# A minibinder on the helices and loop of an arginine repressor

The surface this binder covers belongs to an arginine repressor from Coriobacteriia. It is mostly helical, with charged side chains around a nonpolar patch and a phenylalanine on a nearby loop. The binder, 64 residues long, lays two helices across it.

Target: MRKRQQRHDIIRDIIREHNVKTQRDLANQLQAAGYECTQATISRDIMDMGLVKSREGYYVLPEEMRLQRMVSELVEEVHVAGNMVVVKTFSGGAAGVSAALDKASLRGALGTVAGDNTIMIAAESPEAAVEVERAIDRLRRR

Starting binder: MSAYQRRSQRQLKRFIAFLERILANLLRMWRESGGKDPRVKEMIRKVRRLLRFFRQELADLEAQ

Computed backbone of the complex, before any changes:
């Protein structure tokens, strides 16, 4: 139980850091992280975690795909000021985007506050804020 | 249904409920504008697209 959850956490990290196209690619990355798994275990993990392939053929996390959908339709502007990222949405949209951001757990984001049309994201540093802005801006374009 | 699948189902239902509430408000605004506010029309289109995507994802999840 705990060991399966630890493996799923590592799979999430692998998917976020690498362009994983095949179950063999995933198996190799897991082995490098100290997890030797059968093909059946990896296939079951993919199904259990709901991993899907993007249009480019890479595995993606479902919560990241949902974030992309929310951002692409609801986000109007993204700005950086110091260690803050300011996301503007249409009226009433901020709560939904904020909920999707929380589930996707973007790197360098410490937390968010959402109003009616604005999300304030606190980043751990000004450099992290730039990376968070870039991540959101990439999602907006698709 | 796995624990992961239950969490996905709950998230999708929450997003759908949120979007349905927003759509109802937008449709009221559209009617009050006499069908003449192009910004409201664009918002309705976007919310309907999101509902289509999340409803399909939920249906696929529940068919597994």
């Amino acid at each position: 139980m705990r060991k399966r959850q630890q493996r799923h956490d590592i799979i999430r990290d692998i998917i976020r850091e690498h362009n994983v196209k095949t179950q063999r690619d995933l198996a190799n990355q897991l082995q490098a992280a100290g997890y030797e798994c059968t093909q059946a275990t990896i296939s079951r993990d993919i199904m259990d975690m709901g991993l899907v392939k993007s249009r480019e053929g890479y595995y993606v996390l479902p919560e990241e795909m949902r974030l992309q959908r929310m951002v692409s339709e609801l986000v109007e502007e993204v700005h950086v000021a110091g260690n803050m990222v300011v996301v503007k949405t249409f009226s009433g949209g901020a709560a939904g985007v904020s909920a999707a951001l929380d589930k996707a757990s973007l790197r360098g984001a410490l937390g968010t506050v959402a109003g009616d049309n604005t999300i304030m994201i606190a980043a751990e540093s000004p450099e992290a804020a730039v990376e968070v802005e870039r991540a959101i801006d990439r999602l907006r374009r698709r | 249904m796995s624990a992961y699948q239950r969490r996905s189902q709950r998230q999708l239902k929450r997003f759908i409920a949120f979007l349905e509430r927003i759509l109802a408000n937008l449709l009221r605004m559209w009617r009050e504008s006499g069908g003449k506010d192009p910004r409201v029309k664009e918002m309705i289109r976007k919310v309907r697209r999101l509902l289509r995507f999340f409803r399909q994802e939920l249906a696929d999840l529940e068919a597994q």

Every structure and outcome here comes from computation, and none from measurement.

## Along the target's R66 and R69

After Q11W, is the binder predicted to hold the target more or less avidly? Far less avidly, it seems. On the binder's first helix, Q11 hydrogen-bonds to target R66 and rests against target K103. With tryptophan, no reliable binding pose emerges. The rigid ring probably fits poorly where a slender amide accepts a hydrogen bond, and the starting design remains the running best.

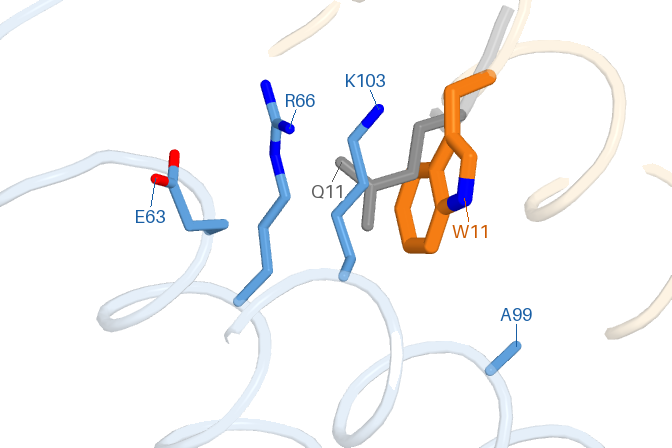
Q11W beside target E63, R66, A99 and K103, with the old side chain in gray, the new one in orange and target residues in blue. These views use one predicted model apiece and draw its polar contacts as dashes; the text goes by what most predictions agree on, which may be fewer bonds.

Can you tell me whether F53Y binds less or more avidly than the running best? About equally, by prediction. Either ring at this second-helix position leans on target R69, so the added hydroxyl appears to contribute little. F53 stays.

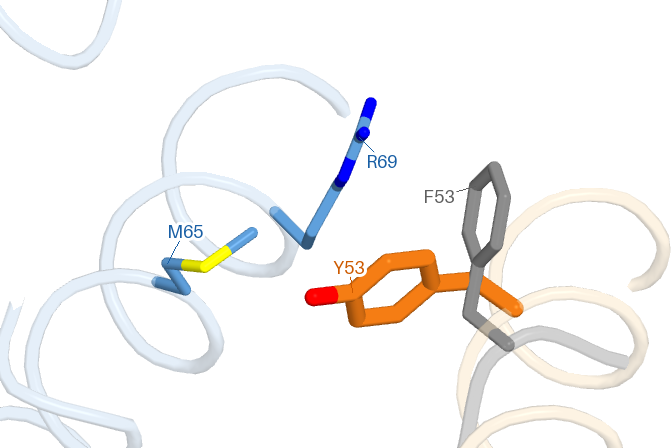
F53Y with target M65 and R69.

Would you expect L50R to improve or spoil binding? It is predicted to spoil it badly. Binder L50, on the second helix, nestles among target R69, M70, E73 and L74, whereas the arginine variant has no dependable pose. Although E73 offers an opposite charge, burying arginine beside M70 and L74, with R69 close by, probably costs too much.

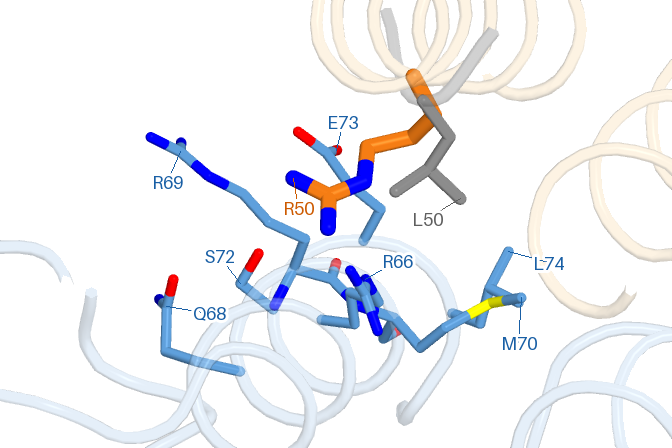
L50R laid onto the earlier design's pose, among target R69, M70, E73 and L74.

## The edge at D48 and the middle of the patch

Is S2N an improvement over the running best? Yes, a predicted improvement. In the loop before the first helix, binder S2 only grazes target D48, while the longer asparagine hydrogen-bonds to its backbone, a plausible source of the gain.

Binder Y4 also gains contact and a hydrogen bond with target H8, giving up its bond to the backbone of target M49 and its contact with target P62. Binder V47 loses touch with target F90. S2N is carried forward.

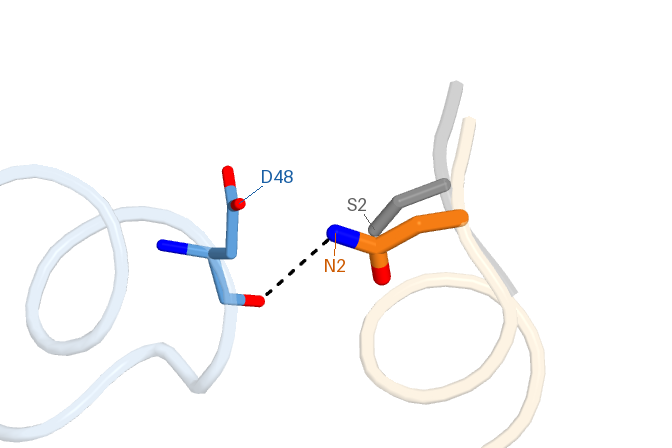
S2N next to target D48.

After Q11R, does the binder hold on more or less avidly? Far less avidly, the prediction says. Glutamine's contacts with target R66 and K103 give way to an uncertain pose. Both partners are positive, so another positive charge is probably unwelcome. Like tryptophan, arginine is also larger than glutamine and cannot replace it as a hydrogen-bond acceptor.

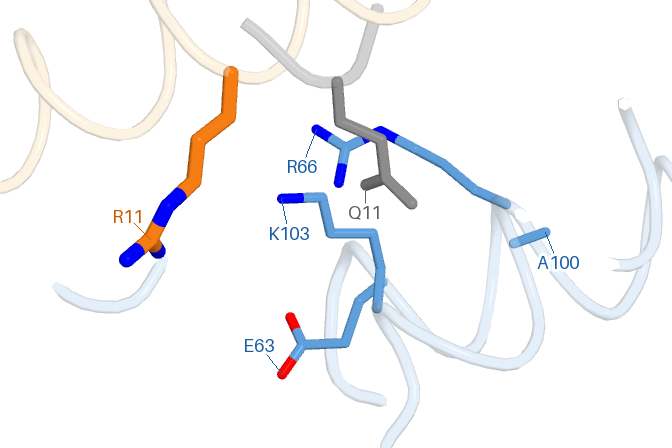
Q11R with target E63, R66, A100 and K103.

Would you say F15A binds less or more avidly than the running best? Less avidly, as modelled. From the first helix, F15 lies against target R66, M70, A99 and A100. Alanine merely brushes M70, presumably leaving this largely nonpolar hollow unfilled.

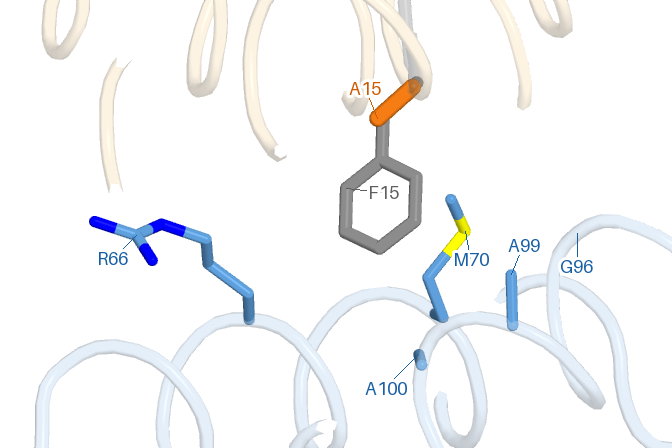
F15A facing target R66, M70, G96, A99 and A100.

## The face of the binder's second helix

Does M43Q+K46T tend to improve or spoil binding? It tends to spoil predicted binding. At binder position 43, glutamine keeps methionine's contact with target F90 and adds a hydrogen bond to target E76. At 46, threonine still touches target E73 and F90 but lacks lysine's salt bridge to E73.

Elsewhere, binder Q11 shifts from target K103 toward E63 and R66, binder F15 loses target A99, and binder L50 loses target M70. The missing charge pair and looser packing may outweigh the gains, but this step cannot separate the two swaps.

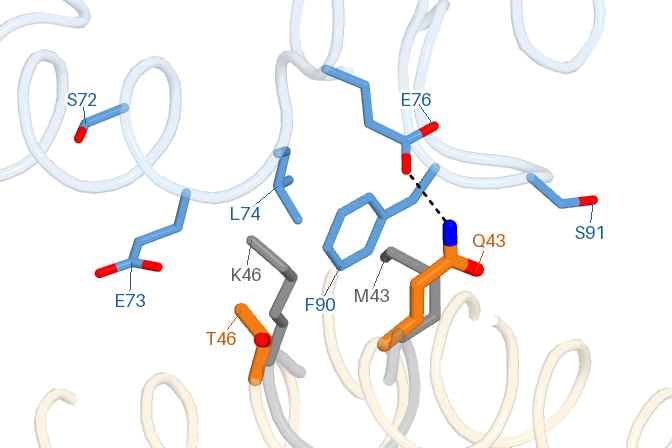
M43Q+K46T near target E73, L74, E76 and F90.

Is F54Y an improvement over the running best? No, predicted binding falls sharply. Binder F54 sits against target R66, R69 and M70, and with tyrosine the binder cannot be placed with confidence. The hydroxyl may lack room or a polar partner here, although the same addition is tolerated next door at 53.

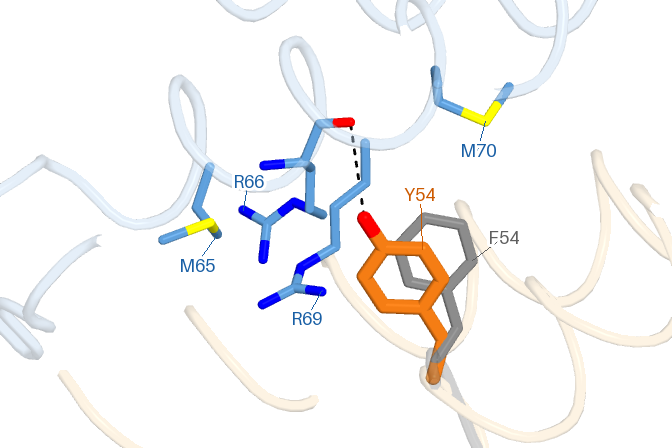
F54Y with target M65, R66, R69 and M70.

After K46S+F54D, is binding more or less avid? Much less avid, according to the computation, which settles on no convincing pose. Serine cannot supply binder K46's salt bridge to target E73, and aspartate removes the ring lying against target R66, R69 and M70. An acid near arginines sounds attractive, but it probably cannot replace that packing. Either swap could contribute.

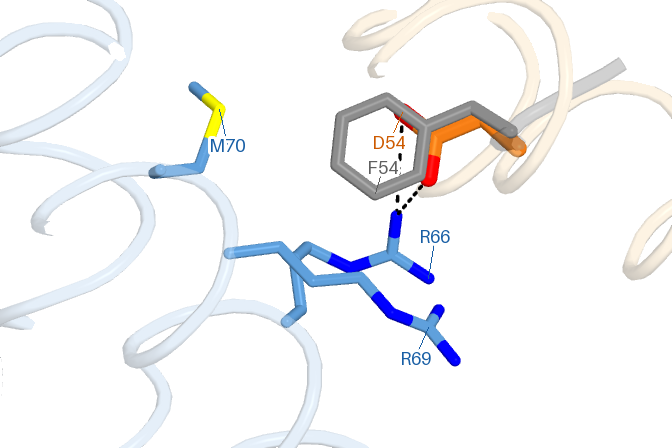
F54D, from K46S+F54D, beside target R66, R69 and M70.

## Toward the ends of the binder chain

Can you say whether R7M+F53M binds less or more avidly than the running best? Far less avidly, by prediction. Binder R7, on the first helix, has no steady target partner, while F53 lies along target R69. The variant has no trustworthy pose. Losing a flat ring against arginine may matter, but these contacts do not explain so large a fall.

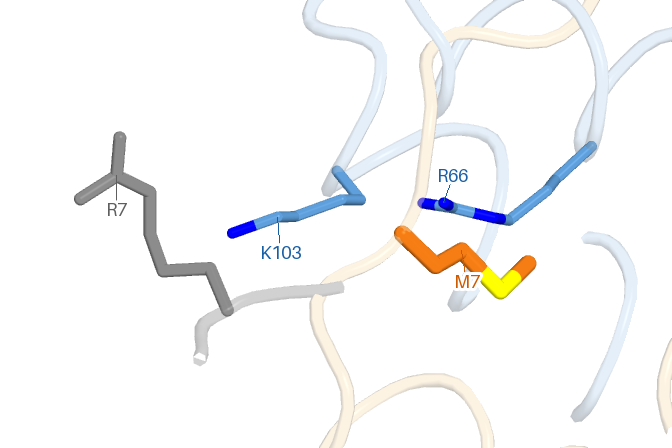
R7M, from R7M+F53M, laid onto the earlier design's pose with target R66 and K103.

Should Y4V improve or spoil binding? It is expected to spoil it. Early in the first helix, Y4 hydrogen-bonds to target H8 and fits against H8, D48 and M49. Valine only skims D48 and M49, likely because it lacks the ring's reach, and it has no hydroxyl for the bond.

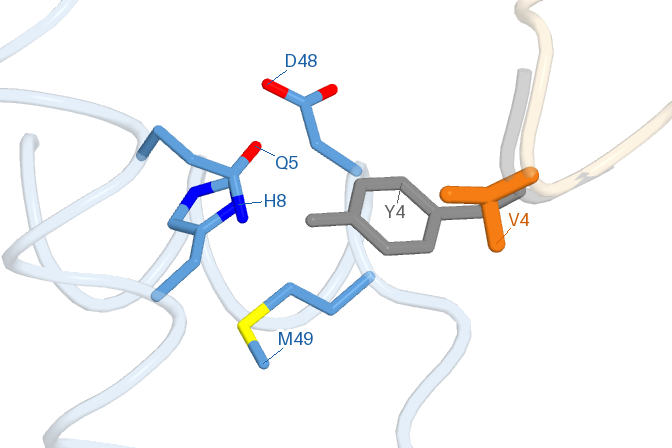
Y4V with target Q5, H8, D48 and M49.

Is L12R+E57D an improvement over the running best? No, it is a large predicted setback. Binder L12 and E57, one on each helix, both touch target R66, with E57 forming a salt bridge. The new arginine brings a like charge close to R66, while the shorter aspartate loses the bridge and only grazes target V52.

The pose shifts too, and binder Y4 loses its bond to target H8 and its contact with target M49. Together, the swaps probably make the surroundings of R66 less hospitable.

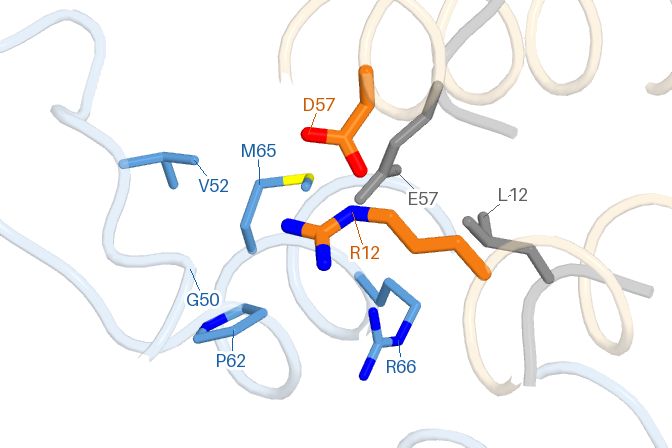
L12R+E57D with target V52, P62, M65 and R66.

## Between the target's R66 and F90

After F15Y, does the binder hold the target more or less avidly? More avidly, the prediction suggests. Tyrosine keeps phenylalanine's contacts with target R66, M70 and A100 and drops A99. No new hydrogen bond appears, so the contacts leave the gain unexplained. Taken with F15A, it suggests that this site prefers a large ring. F15Y joins S2N in the running best.

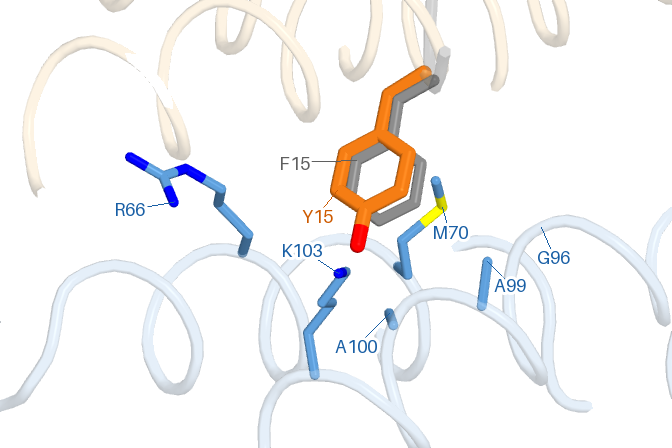
F15Y among target R66, M70, A99, A100 and K103.

Would you judge L12Y+L50V to bind less or more avidly than the running best? Far less avidly, as computed, with no well-defined pose. Tyrosine may crowd target R66 where binder L12 rests, and valine may be too short to fill binder L50's place among target R69, M70, E73 and L74. Neither swap is tested alone.

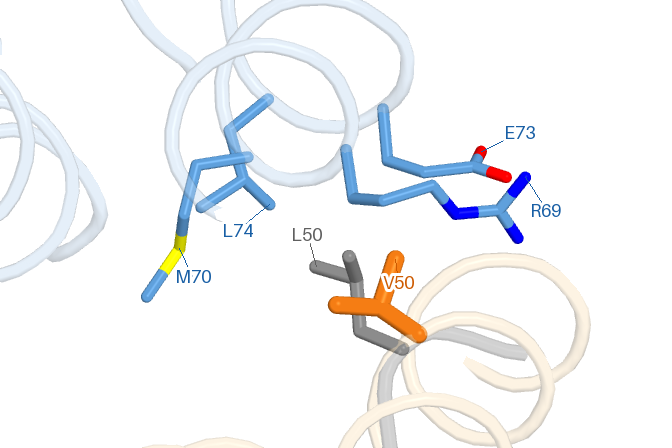
L50V, from L12Y+L50V, laid onto the earlier design's pose with target R69, M70, E73 and L74.

Does L12I+I22F tend to improve or spoil binding? It tends to improve predicted binding. Isoleucine keeps leucine's contact with target R66. Farther along the first helix, F22 retains I22's contacts with target F90 and G92 and also reaches G93. Binder L26 and M29 now meet target F90, and binder Y15 picks up target A99.

Glycines leave backbone exposed for a flat ring to cover, which may explain the gain, though the credit belongs to the pair. Both swaps are carried forward.

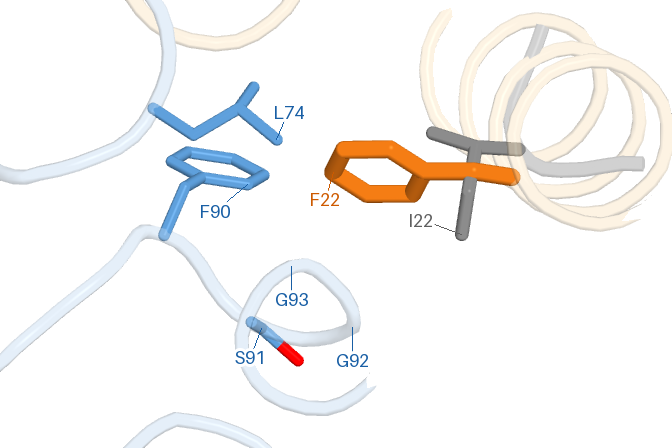
I22F, from L12I+I22F, beside target L74, F90, S91, G92 and G93.

Is S8N+E57K an improvement over the running best? No, predicted binding is far worse, and no credible pose appears. Binder S8, on the first helix, hydrogen-bonds to target R66, and binder E57 pairs with that arginine's charge. Lysine would turn attraction into repulsion, and asparagine may not fit where serine does. This step cannot apportion the loss.

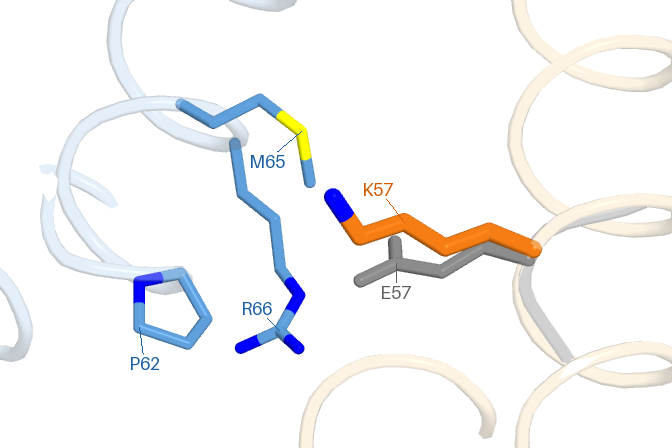
E57K, from S8N+E57K, laid onto the earlier design's pose with target P62, M65 and R66.

## The whole interface

The best design in the series carries S2N+L12I+F15Y+I22F. It ranks far above the start in predicted binding, and its interface is modelled with confidence.

Final binder: MNAYQRRSQRQIKRYIAFLERFLANLLRMWRESGGKDPRVKEMIRKVRRLLRFFRQELADLEAQ

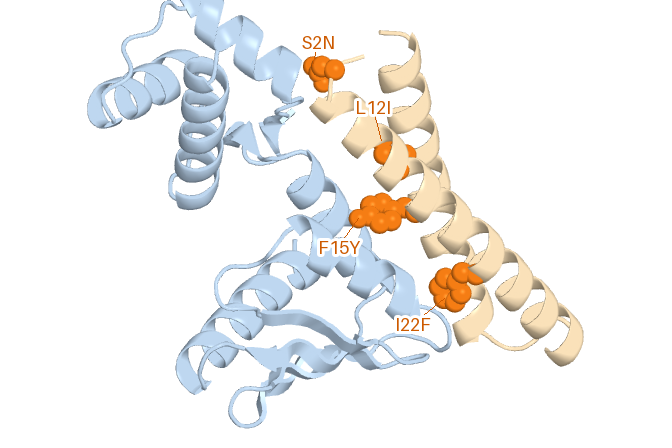
The final complex, with the target in pale blue, the binder in pale orange and the side chains from S2N+L12I+F15Y+I22F as orange spheres.

What does this target want from a binder? Over the patch around target M70, the predictions favor a large ring at binder position 15, preferably tyrosine, with leucine at 50 and phenylalanine at 54. Either ring serves at 53, against target R69. The best design also covers the target's F90 loop with nonpolar side chains, including F22, although that swap is tested only alongside L12I.

Around target R66, the favored designs keep binder S8 and Q11 for hydrogen bonds, leucine or isoleucine at 12, and E57 for a salt bridge. At the edges, they have binder N2 reaching the backbone of target D48, binder Y4 meeting target H8, and binder K46 and R49 facing target E73.

The predictions disfavor small side chains at binder positions 4 and 15, tryptophan or arginine at 11, arginine at 50 and an added hydroxyl at 54. Paired swaps also caution against giving up the rings at 53 and 54 or bringing more positive charge toward target R66.